# A nanobody against a bacterial diadenosine polyphosphate hydrolase

Target, diadenosine polyphosphate hydrolase: MNCPFCKINNVILETPLFKVIRDKYPVAPGHTLIIPKRHAVTYFDLTGEEVDELWTMVGEIKVGLDNEFEPDGYNVGFNVGETAGQTVMHCHIHIIPRYSGDMEDPRGGVRGVIPDKQKY

Starting nanobody, numbered sequentially rather than by an antibody scheme: QVQLQESGGGLVQPGGSLRLSCAASGSVSSSDLMGWYRQAPGKQREPVAISFSKGILLYAEPVKGRFTISRDNAQNKVYLQMNSLKPEDTAVYYCWLGRRGVRSGSWGQGTQVTVSS

Predicted starting complex, target first:
Amino acid sequence: MNCPFCKINNVILETPLFKVIRDKYPVAPGHTLIIPKRHAVTYFDLTGEEVDELWTMVGEIKVGLDNEFEPDGYNVGFNVGETAGQTVMHCHIHIIPRYSGDMEDPRGGVRGVIPDKQKY
Amino acid sequence: QVQLQESGGGLVQPGGSLRLSCAASGSVSSSDLMGWYRQAPGKQREPVAISFSKGILLYAEPVKGRFTISRDNAQNKVYLQMNSLKPEDTAVYYCWLGRRGVRSGSWGQGTQVTVSS
């Protein structure tokens, strides 16, 4: 199995269940991935324990990102399946810090997964 | 207003152990995040170990299995037990406190750890 997230370099922090890294191809400073150590393909394959720990980690990793990068906002999410743009079949949760002016009109946020539908 | 005071640094031989202690005073809550960062000469400050809520403990990969973070919420202290020390662990170690809804964390003044023959 040649999964890039089963063999991760440059881990910032880890727990017994998860690894935390900066995204190799960040869309913004501080772009962070939370990745289960177990090879679960999507978020929906996570166990209850993994889900509970994940969301505690998201909130508290944000505290560290606030301190280090002082962003003005965040997008948090994940992709499930090729149709939704998943390219690595190992679950990973994106925490993407956002900064005032990094986009001309950010209204709509995650609706922009279909660009023509972002604005409403 | 939170003040952090580290102690326990020093000079130790490779393979040795040290225990760092950090006492937090002021407006401290058991829900605050507490942990340790370090900075070696010419490098950026990096996380070492952080105690999240609900007993979740995070470790940097180079220290996993050798360092142990623990927390005394009643006394608002956090500890870092450092075993099997290596020369690459030489750095200034900083106690850190973070809080939800507060953009800037609190930092101690740092304590020097030097691992050398």
């Amino acid at each position: 199995m040649n999964c890039p997230f089963c063999k991760i370099n440059n881990v910032i922090l880890e727990t017994p269940l998860f690894k935390v890294i900066r995204d190799k191809y960040p869309v913004a400073p501080g772009h962070t991935l939370i990745i289960p150590k177990r090879h679960a393909v999507t978020y929906f394959d996570l166990t209850g324990e993994e889900v509970d720990e994940l969301w505690t980690m998201v909130g508290e990793i944000k505290v560290g990102l606030d301190n280090e990068f002082e962003p003005d906002g965040y997008n948090v999410g994940f992709n499930v399946g090729e149709t939704a743009g998943q390219t690595v079949m190992h679950c990973h949760i994106h925490i993407i810090p956002r900064y005032s002016g990094d986009m001309e009109d950010p209204r709509g946020g995650v609706r922009g997964v279909i660009p023509d539908k972002q604005k409403y | 207003q939170v003040q952090l005071q580290e102690s326990g640094g020093g000079l130790v031989q490779p393979g040795g152990s040290l225990r760092l202690s950090c006492a937090a005073s002021g407006s401290v809550s058991s829900s605050d995040l507490m942990g340790w960062y370090r900075q070696a000469p010419g490098k950026q400050r990096e996380p070492v170990a952080i105690s999240f809520s609900k007993g979740i403990l995070l470790y940097a990969e180079p220290v996993k299995g050798r360092f142990t973070i623990s927390r005394d919420n009643a006394q608002n202290k956090v500890y870092l037990q450092m075993n099997s020390l290596k020369p690459e662990d030489t750095a200034v170690y900083y106690c850190w406190l973070g809080r939800r809804g507060v953009r800037s964390g609190s930092w101690g003044q740092g304590t020097q750890v030097t691992v050398s023959s």

All structures and binding effects here are model predictions, and experiments might show something different.

## 1. Leu33Pro and Ser53Gln

In the starting nanobody, Leu33 of CDR1 rests against Glu60 and Val63 on a target helix. Ser53 of CDR2 hydrogen-bonds to the same glutamate through both backbone and side chain. Swapping them for proline and glutamine sends computed binding sharply down, so the starting design remains the current lead.

The mutant cannot be placed reliably on the target. Proline may distort CDR1, and glutamine may be too long to reproduce serine's close-range bond.

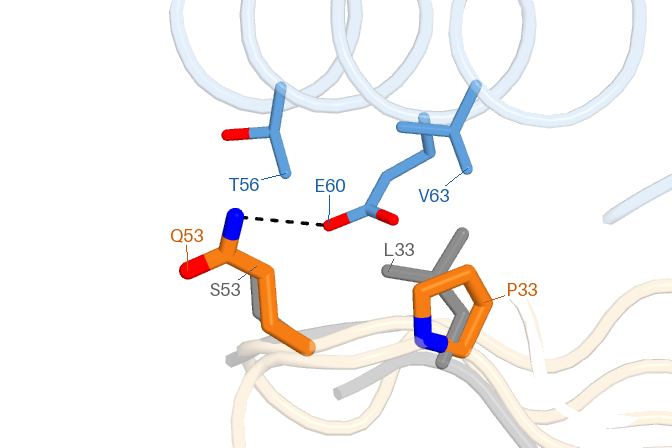
Ser53Gln and Leu33Pro near target Thr56, Glu60 and Val63, with old side chains gray, new ones orange and target residues blue. These views use one predicted model apiece and draw its polar contacts as dashes; the text follows the consensus of the predictions, so the two can differ.

## 2. Ile50Gln and Tyr59Arg

Both swaps fall in CDR2, where Ile50 grazes the target's Leu13 and Tyr59 forms a backbone-to-backbone hydrogen bond with its Glu14. The predicted effect is strongly negative, and the lead stands.

The backbone bond disappears, leaving Arg59 brushing target Ile12 and Gln50 brushing target Gly64. The binder's Pro47, Ile56 and Lys64 lose contacts while its Leu58 and Glu61 gain others, suggesting that the nanobody has slipped along the target's strand.

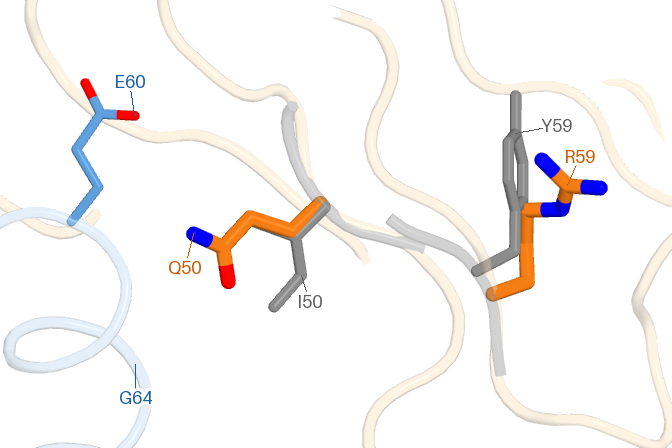
Tyr59Arg and Ile50Gln with target Glu60 and Gly64, the old binder laid onto the new pose.

## 3. Tyr59Arg and Arg99His

Arginine again replaces Tyr59, the backbone partner of target Glu14, this time alongside a swap at CDR3's Arg99, which lightly touches target Val63. The pair is expected to reduce affinity greatly and is dropped.

No dependable binding geometry emerges. The swap shared with the previous mutant is a suspect, although His99 may contribute.

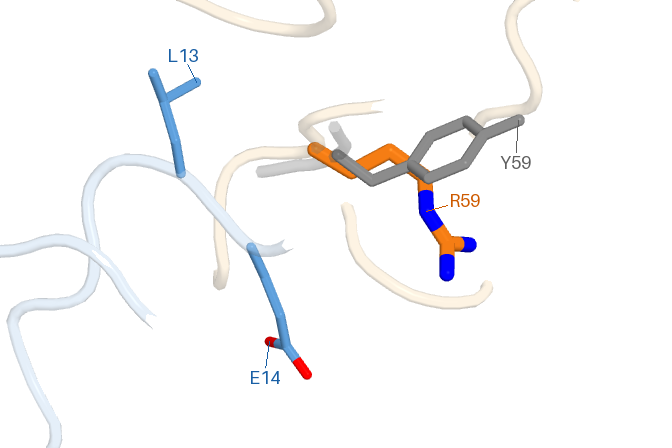
Tyr59Arg beside target Leu13 and Glu14.

## 4. Leu33His, Phe52His and Leu57Pro

Binder Leu33 covers target Glu60 and Val63, while Phe52 lies against Met57, Glu60 and Ile61 of the same helix. Binder Leu57 only skims target Glu14 and Thr15. Together, the three swaps are expected to hurt badly, and none is kept.

The mutant's position is uncertain. Two polar histidines probably suit this largely hydrophobic patch poorly, and proline could bend CDR2 as well.

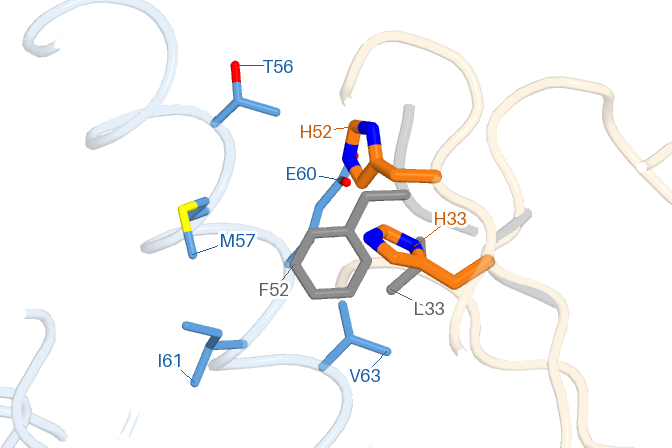
Phe52His and Leu33His with target Thr56, Met57, Glu60, Ile61 and Val63, the mutant laid onto the earlier design's pose.

## 5. Arg103Asn and Ser104Gln

Arg103 of CDR3 shares a backbone hydrogen bond with target Asn67, bonds to the backbones of target Glu70 and Pro71, and leans on Glu70. Its neighbor Ser104 just reaches target Asn67 and Glu70. With both swapped, computed binding goes down steeply, leaving the lead unchanged.

Gln104 gains a hydrogen bond to target Glu70, but Asn103 merely grazes target Asp66 and Asn67. One new bond apparently cannot replace the network formed by a long, positive side chain on this acidic surface.

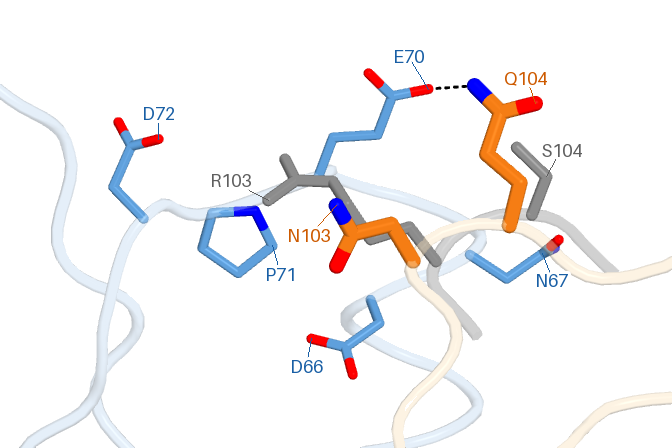
Arg103Asn and Ser104Gln near target Asp66, Asn67, Glu70, Pro71 and Asp72.

## 6. Val28Ile and Leu58Ala

Val28 in CDR1 has no lasting contact with the target, whereas Leu58 in CDR2 sits against the target's Leu13 and Thr15. These swaps are expected to enhance affinity, and the mutant becomes the current lead.

Ile28 stays clear of the interface. Ala58 keeps the contact with target Leu13, and binder Ile56 takes over at Thr15, while binder Phe52 loses target Ile61. A smaller residue at 58 may let CDR2 settle more comfortably, though an indirect effect of Ile28 cannot be excluded.

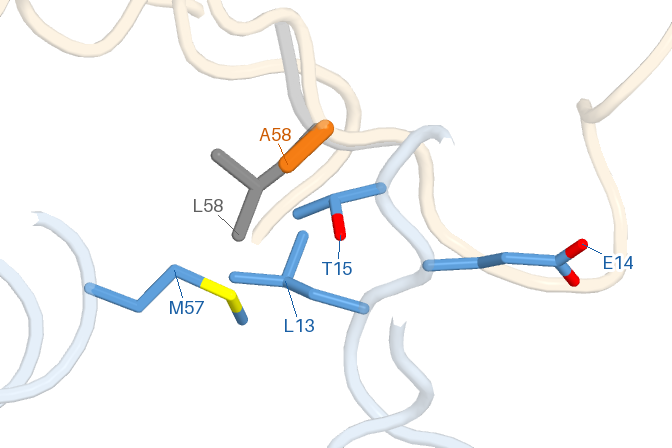
Leu58Ala with target Leu13, Glu14, Thr15 and Met57.

## 7. Leu33Gly, Tyr59Met and Arg99His

This mutant alters the binder's Leu33, set against target Glu60 and Val63, its Tyr59, backbone-bonded to target Glu14, and its Arg99, at the edge of target Val63. The predicted effect is negative and large, so the lead is retained.

Met59 preserves the backbone bond and His99 the glancing contact. Gly33 bonds to target Glu60 through its backbone, but the side-chain packing is gone, and binder Ser53 loses both bonds to that glutamate. Disruption around Glu60 is the most visible explanation.

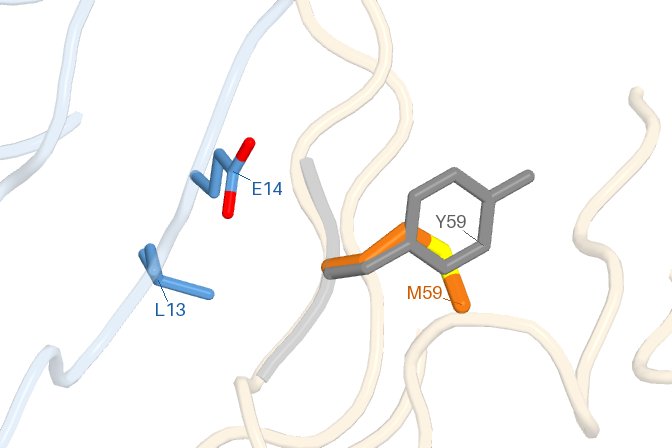
Tyr59Met beside target Leu13 and Glu14.

## 8. Leu33Pro, Ala58Leu and Tyr59Arg

Here the swaps involve binder Leu33, which meets target Glu60 and Val63, and binder Ala58 and Tyr59, which meet target Leu13 and Glu14. Computed binding goes far down, and the mutant is set aside.

It has no well-defined placement. Leu58 was compatible with a defined interface in the starting design, so suspicion falls mainly on Pro33 and Arg59, both seen in earlier setbacks.

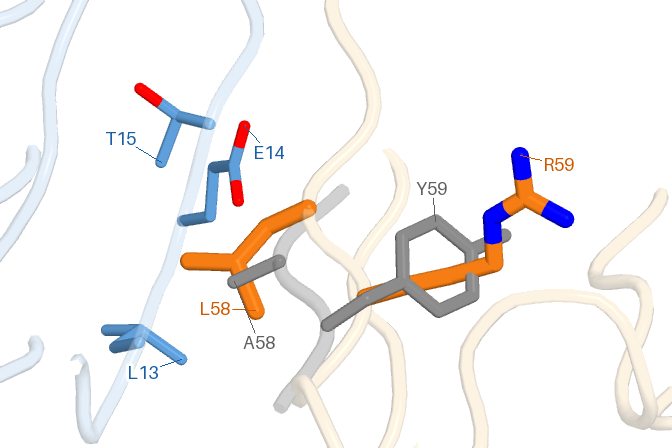
Ala58Leu and Tyr59Arg with target Leu13, Glu14 and Thr15.

## 9. Ile28Val, Ser31Asn and Ala58Leu

Two swaps restore starting residues at binder Ile28, which is off the interface, and Ala58, which touches target Leu13. The third replaces CDR1's Ser31, in faint contact with target Glu60. The combination is expected to hurt, and the lead keeps Ile28 and Ala58.

Neither Val28 nor Asn31 engages the target steadily. Leu58 reclaims target Thr15 from binder Ile56, and binder Phe52 regains target Ile61. This reversal of mutant 6 supports a preference for alanine at 58 without isolating it.

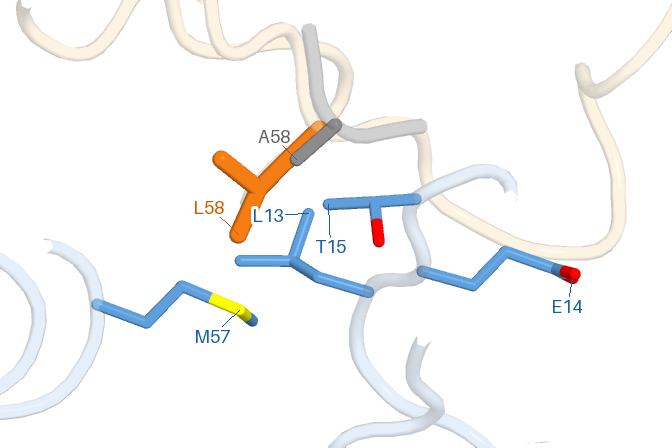
Ala58Leu with target Leu13, Glu14, Thr15 and Met57.

## 10. Leu33Ile, Met34Leu and Gly105Ala

In CDR1, Leu33 contacts target Glu60 and Val63, and Met34 makes no steady target contact. In CDR3, Gly105 hydrogen-bonds through its backbone to target Asn67. Computed binding goes up, and all three swaps pass into the new lead.

Ile33 keeps both contacts, Leu34 remains off the interface, and Ala105 trades the hydrogen bond for packing against Asn67. Binder Arg103 gains a salt bridge to target Asp66, and binder Phe52 shifts from target Met57 to Ile61. Alanine may steady CDR3 in a favorable shape, but the credit cannot be divided among the swaps.

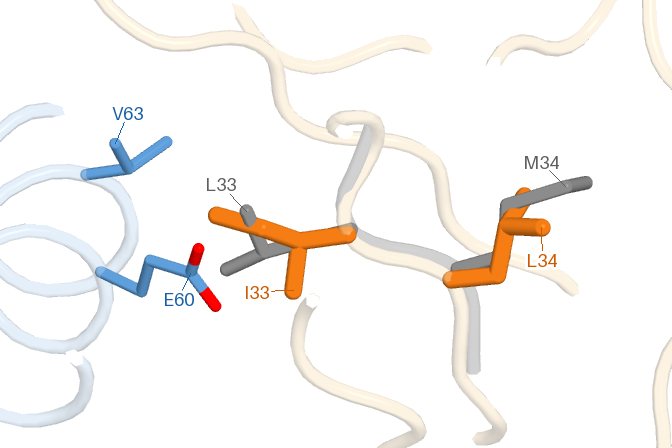
Leu33Ile and Met34Leu with target Glu60 and Val63.

## 11. Phe52Ile, Lys54Asn and Ile56Val

All three swaps lie in CDR2. Phe52 presses on target Glu60 and Ile61, Lys54 forms a salt bridge with target Asp52, and Ile56 spans target Thr15, Glu53 and Thr56. A large reduction in affinity is expected, so the lead stays.

The mutant finds no reliable seat. Two smaller hydrophobic side chains and a lost positive charge plausibly leave the loop too little grip on the helix.

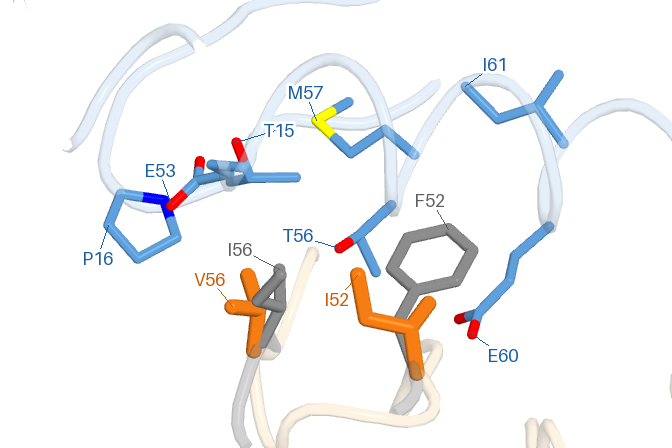
Phe52Ile and Ile56Val with target Thr15, Pro16, Glu53, Thr56, Met57, Glu60 and Ile61, the mutant laid onto the earlier design's pose.

## 12. Ser53Pro, Arg99Tyr and Val102Gly

Binder Ser53 supplies two hydrogen bonds to target Glu60, while Arg99 and Val102 of CDR3 only brush target Val63. The predicted effect of swapping them is severely negative, and nothing is carried forward.

The bound arrangement is unresolved. Proline has neither a hydroxyl nor a backbone NH, so it can donate neither of serine's bonds. That is a likely cause, though the CDR3 swaps may also matter.

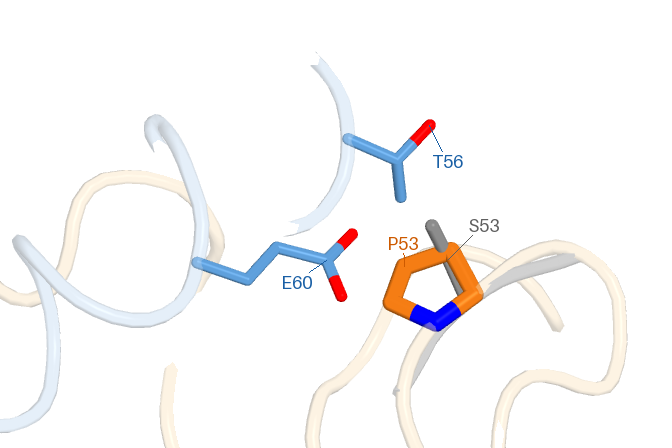
Ser53Pro with target Thr56 and Glu60, the mutant laid onto the earlier design's pose.

## 13. Asp32Asn, Ile33Leu and Ala105Ser

Asp32 in CDR1 has no regular target partner, binder Ile33 lies on target Glu60 and Val63, and binder Ala105 lies on target Asn67. Computed binding is essentially unchanged, and the lead is not replaced.

Asn32 stays out of contact, while Leu33 and Ser105 keep their predecessors' partners. Binder Phe52 moves from target Ile61 back to Met57. These sites seem to tolerate substitutes of similar size.

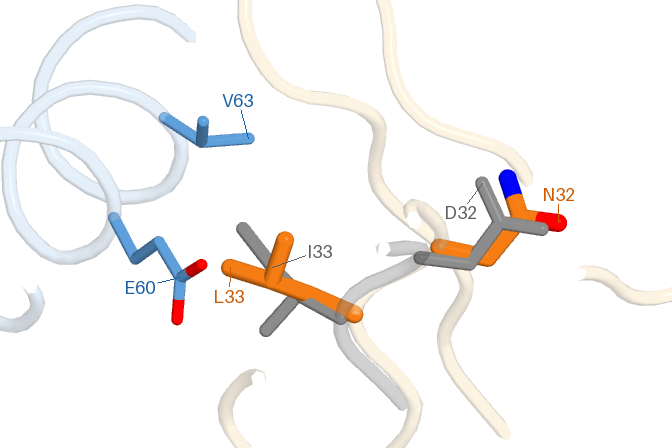
Ile33Leu and Asp32Asn with target Glu60 and Val63.

## 14. Ile33Met, Ile56Asn and Arg99Tyr

The binder's Ile33 meets target Glu60 and Val63, its Ile56 nestles among target Thr15, Glu53 and Thr56, and its Arg99 skims target Val63. This set of swaps is expected to hurt considerably and is discarded.

No trustworthy complex is predicted. Polar asparagine may be a poor substitute where isoleucine met the carbon-rich parts of three side chains, but Met33 or Tyr99 could also be responsible.

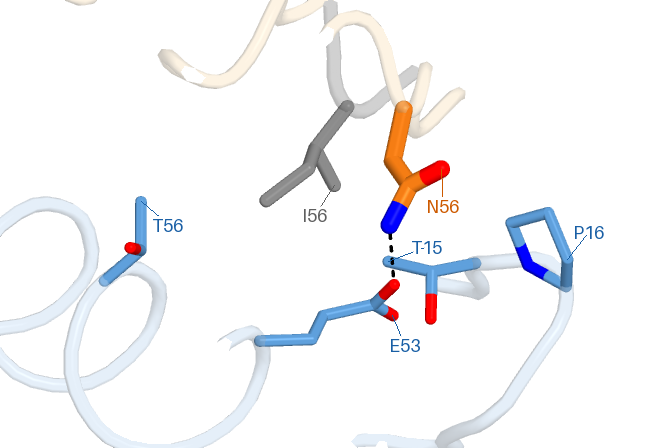
Ile56Asn with target Thr15, Pro16, Glu53 and Thr56.

## 15. Ser31Asn, Ile56Leu and Ala58Pro

Binder Ser31 lightly touches target Glu60, Ile56 contacts target Thr15, Glu53 and Thr56, and Ala58 contacts target Leu13. After the swaps, computed binding goes down markedly, and the lead holds.

How the mutant would sit is unclear. Proline directly before binder Tyr59 could distort the backbone that pairs with target Glu14, and leucine's different branching may fit less well at 56.

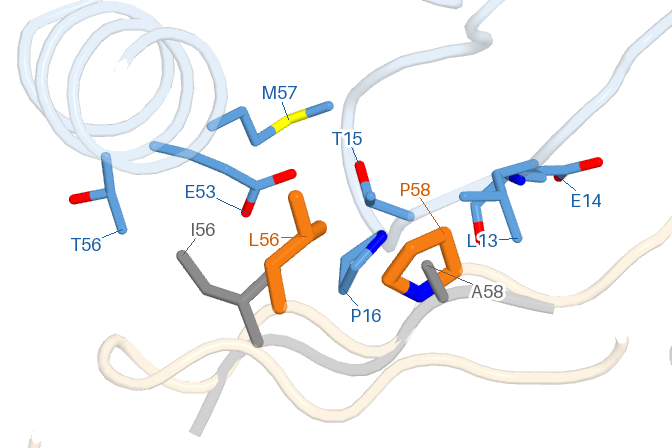
Ile56Leu and Ala58Pro with target Leu13, Glu14, Thr15, Pro16, Glu53, Thr56 and Met57, the mutant laid onto the earlier design's pose.

## 16. Ile33Tyr and Arg100Ser

Binder Ile33 covers target Glu60 and Val63, and CDR3's Arg100 lies over the target helix at Gly59. The two swaps are expected to reduce affinity substantially, so neither is adopted.

Tyr33 keeps both contacts, but Ser100 no longer holds the target. Binder Arg103 loses its salt bridge to target Asp66, and binder Phe52 exchanges target Ile61 for Met57. Serine is probably too short to reach the helix, and the bulky tyrosine may displace its neighbors.

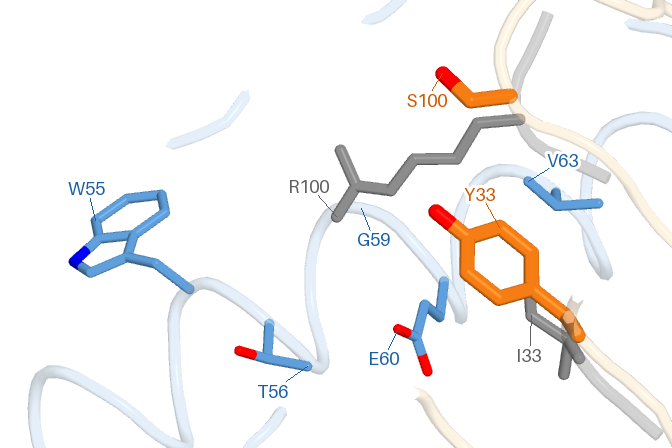
Ile33Tyr and Arg100Ser with target Trp55, Thr56, Gly59, Glu60 and Val63.

## 17. Ile50Trp, Tyr59Lys and Val102Phe

In the current lead, Ile50 rests on target Leu13, Tyr59 is backbone-bonded to target Glu14, and Val102 grazes target Val63. The predicted effect is heavily negative, and the lead is unchanged.

Trp50 still meets Leu13, Lys59 keeps the backbone bond, and Phe102 brushes target Asp66. Binder Phe52 slides from target Ile61 to Met57, but it did so without penalty in mutant 13. The contacts do not explain so large a loss.

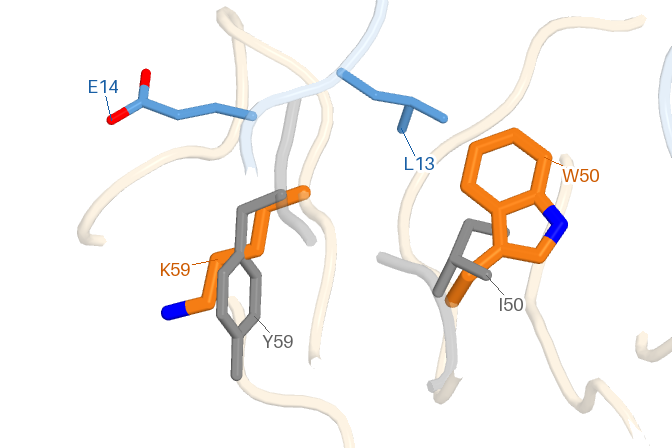
Tyr59Lys and Ile50Trp with target Leu13 and Glu14.

## What the predictions favor

The best design overall is mutant 10, which carries Val28Ile, Leu33Ile, Met34Leu, Leu58Ala and Gly105Ala. Its interface is modelled with confidence, and its computed binding is far above that of the starting nanobody.

Final sequence: QVQLQESGGGLVQPGGSLRLSCAASGSISSSDILGWYRQAPGKQREPVAISFSKGILAYAEPVKGRFTISRDNAQNKVYLQMNSLKPEDTAVYYCWLGRRGVRSASWGQGTQVTVSS

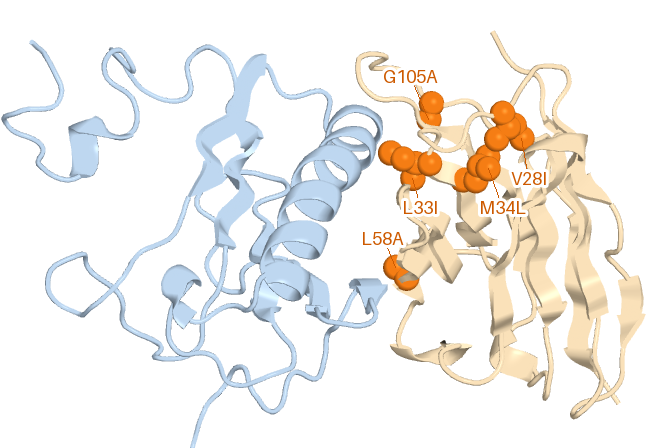
The final complex, with the target pale blue, the binder pale orange and side chains that differ from the start shown as orange spheres.

Along the target's helix, the predictions favor hydrophobic cover combined with well-placed polar bonds. Binder position 33 suits isoleucine or leucine against target Glu60 and Val63, with Phe52 over Glu60 and Ile61 and Trp96 on Val63. The small Ser53 donates two hydrogen bonds to target Glu60, Lys54 pairs with target Asp52, and Ile56 bridges the helix and target Thr15.

At the target's strand, the favored binder places Pro47, Ile50 and a small Ala58 against Leu13. Target Glu14 takes a backbone bond from Tyr59 and a salt bridge from Lys64. Every mutant lacking Tyr59 fares much worse, even when the backbone bond survives, so the tyrosine itself may matter.

In CDR3, the predictions favor a long Arg100 reaching target Gly59, a positive Arg103 engaging target Asp66 and the Pro71 backbone, and a small alanine or serine at 105 against target Asn67.

They argue against new prolines in CDR1 and CDR2, polar replacements at binder positions 33, 50, 52 and 56, and shorter side chains in place of Arg100 and Arg103. Because every mutant combines swaps, these preferences are inferred from patterns rather than from single changes.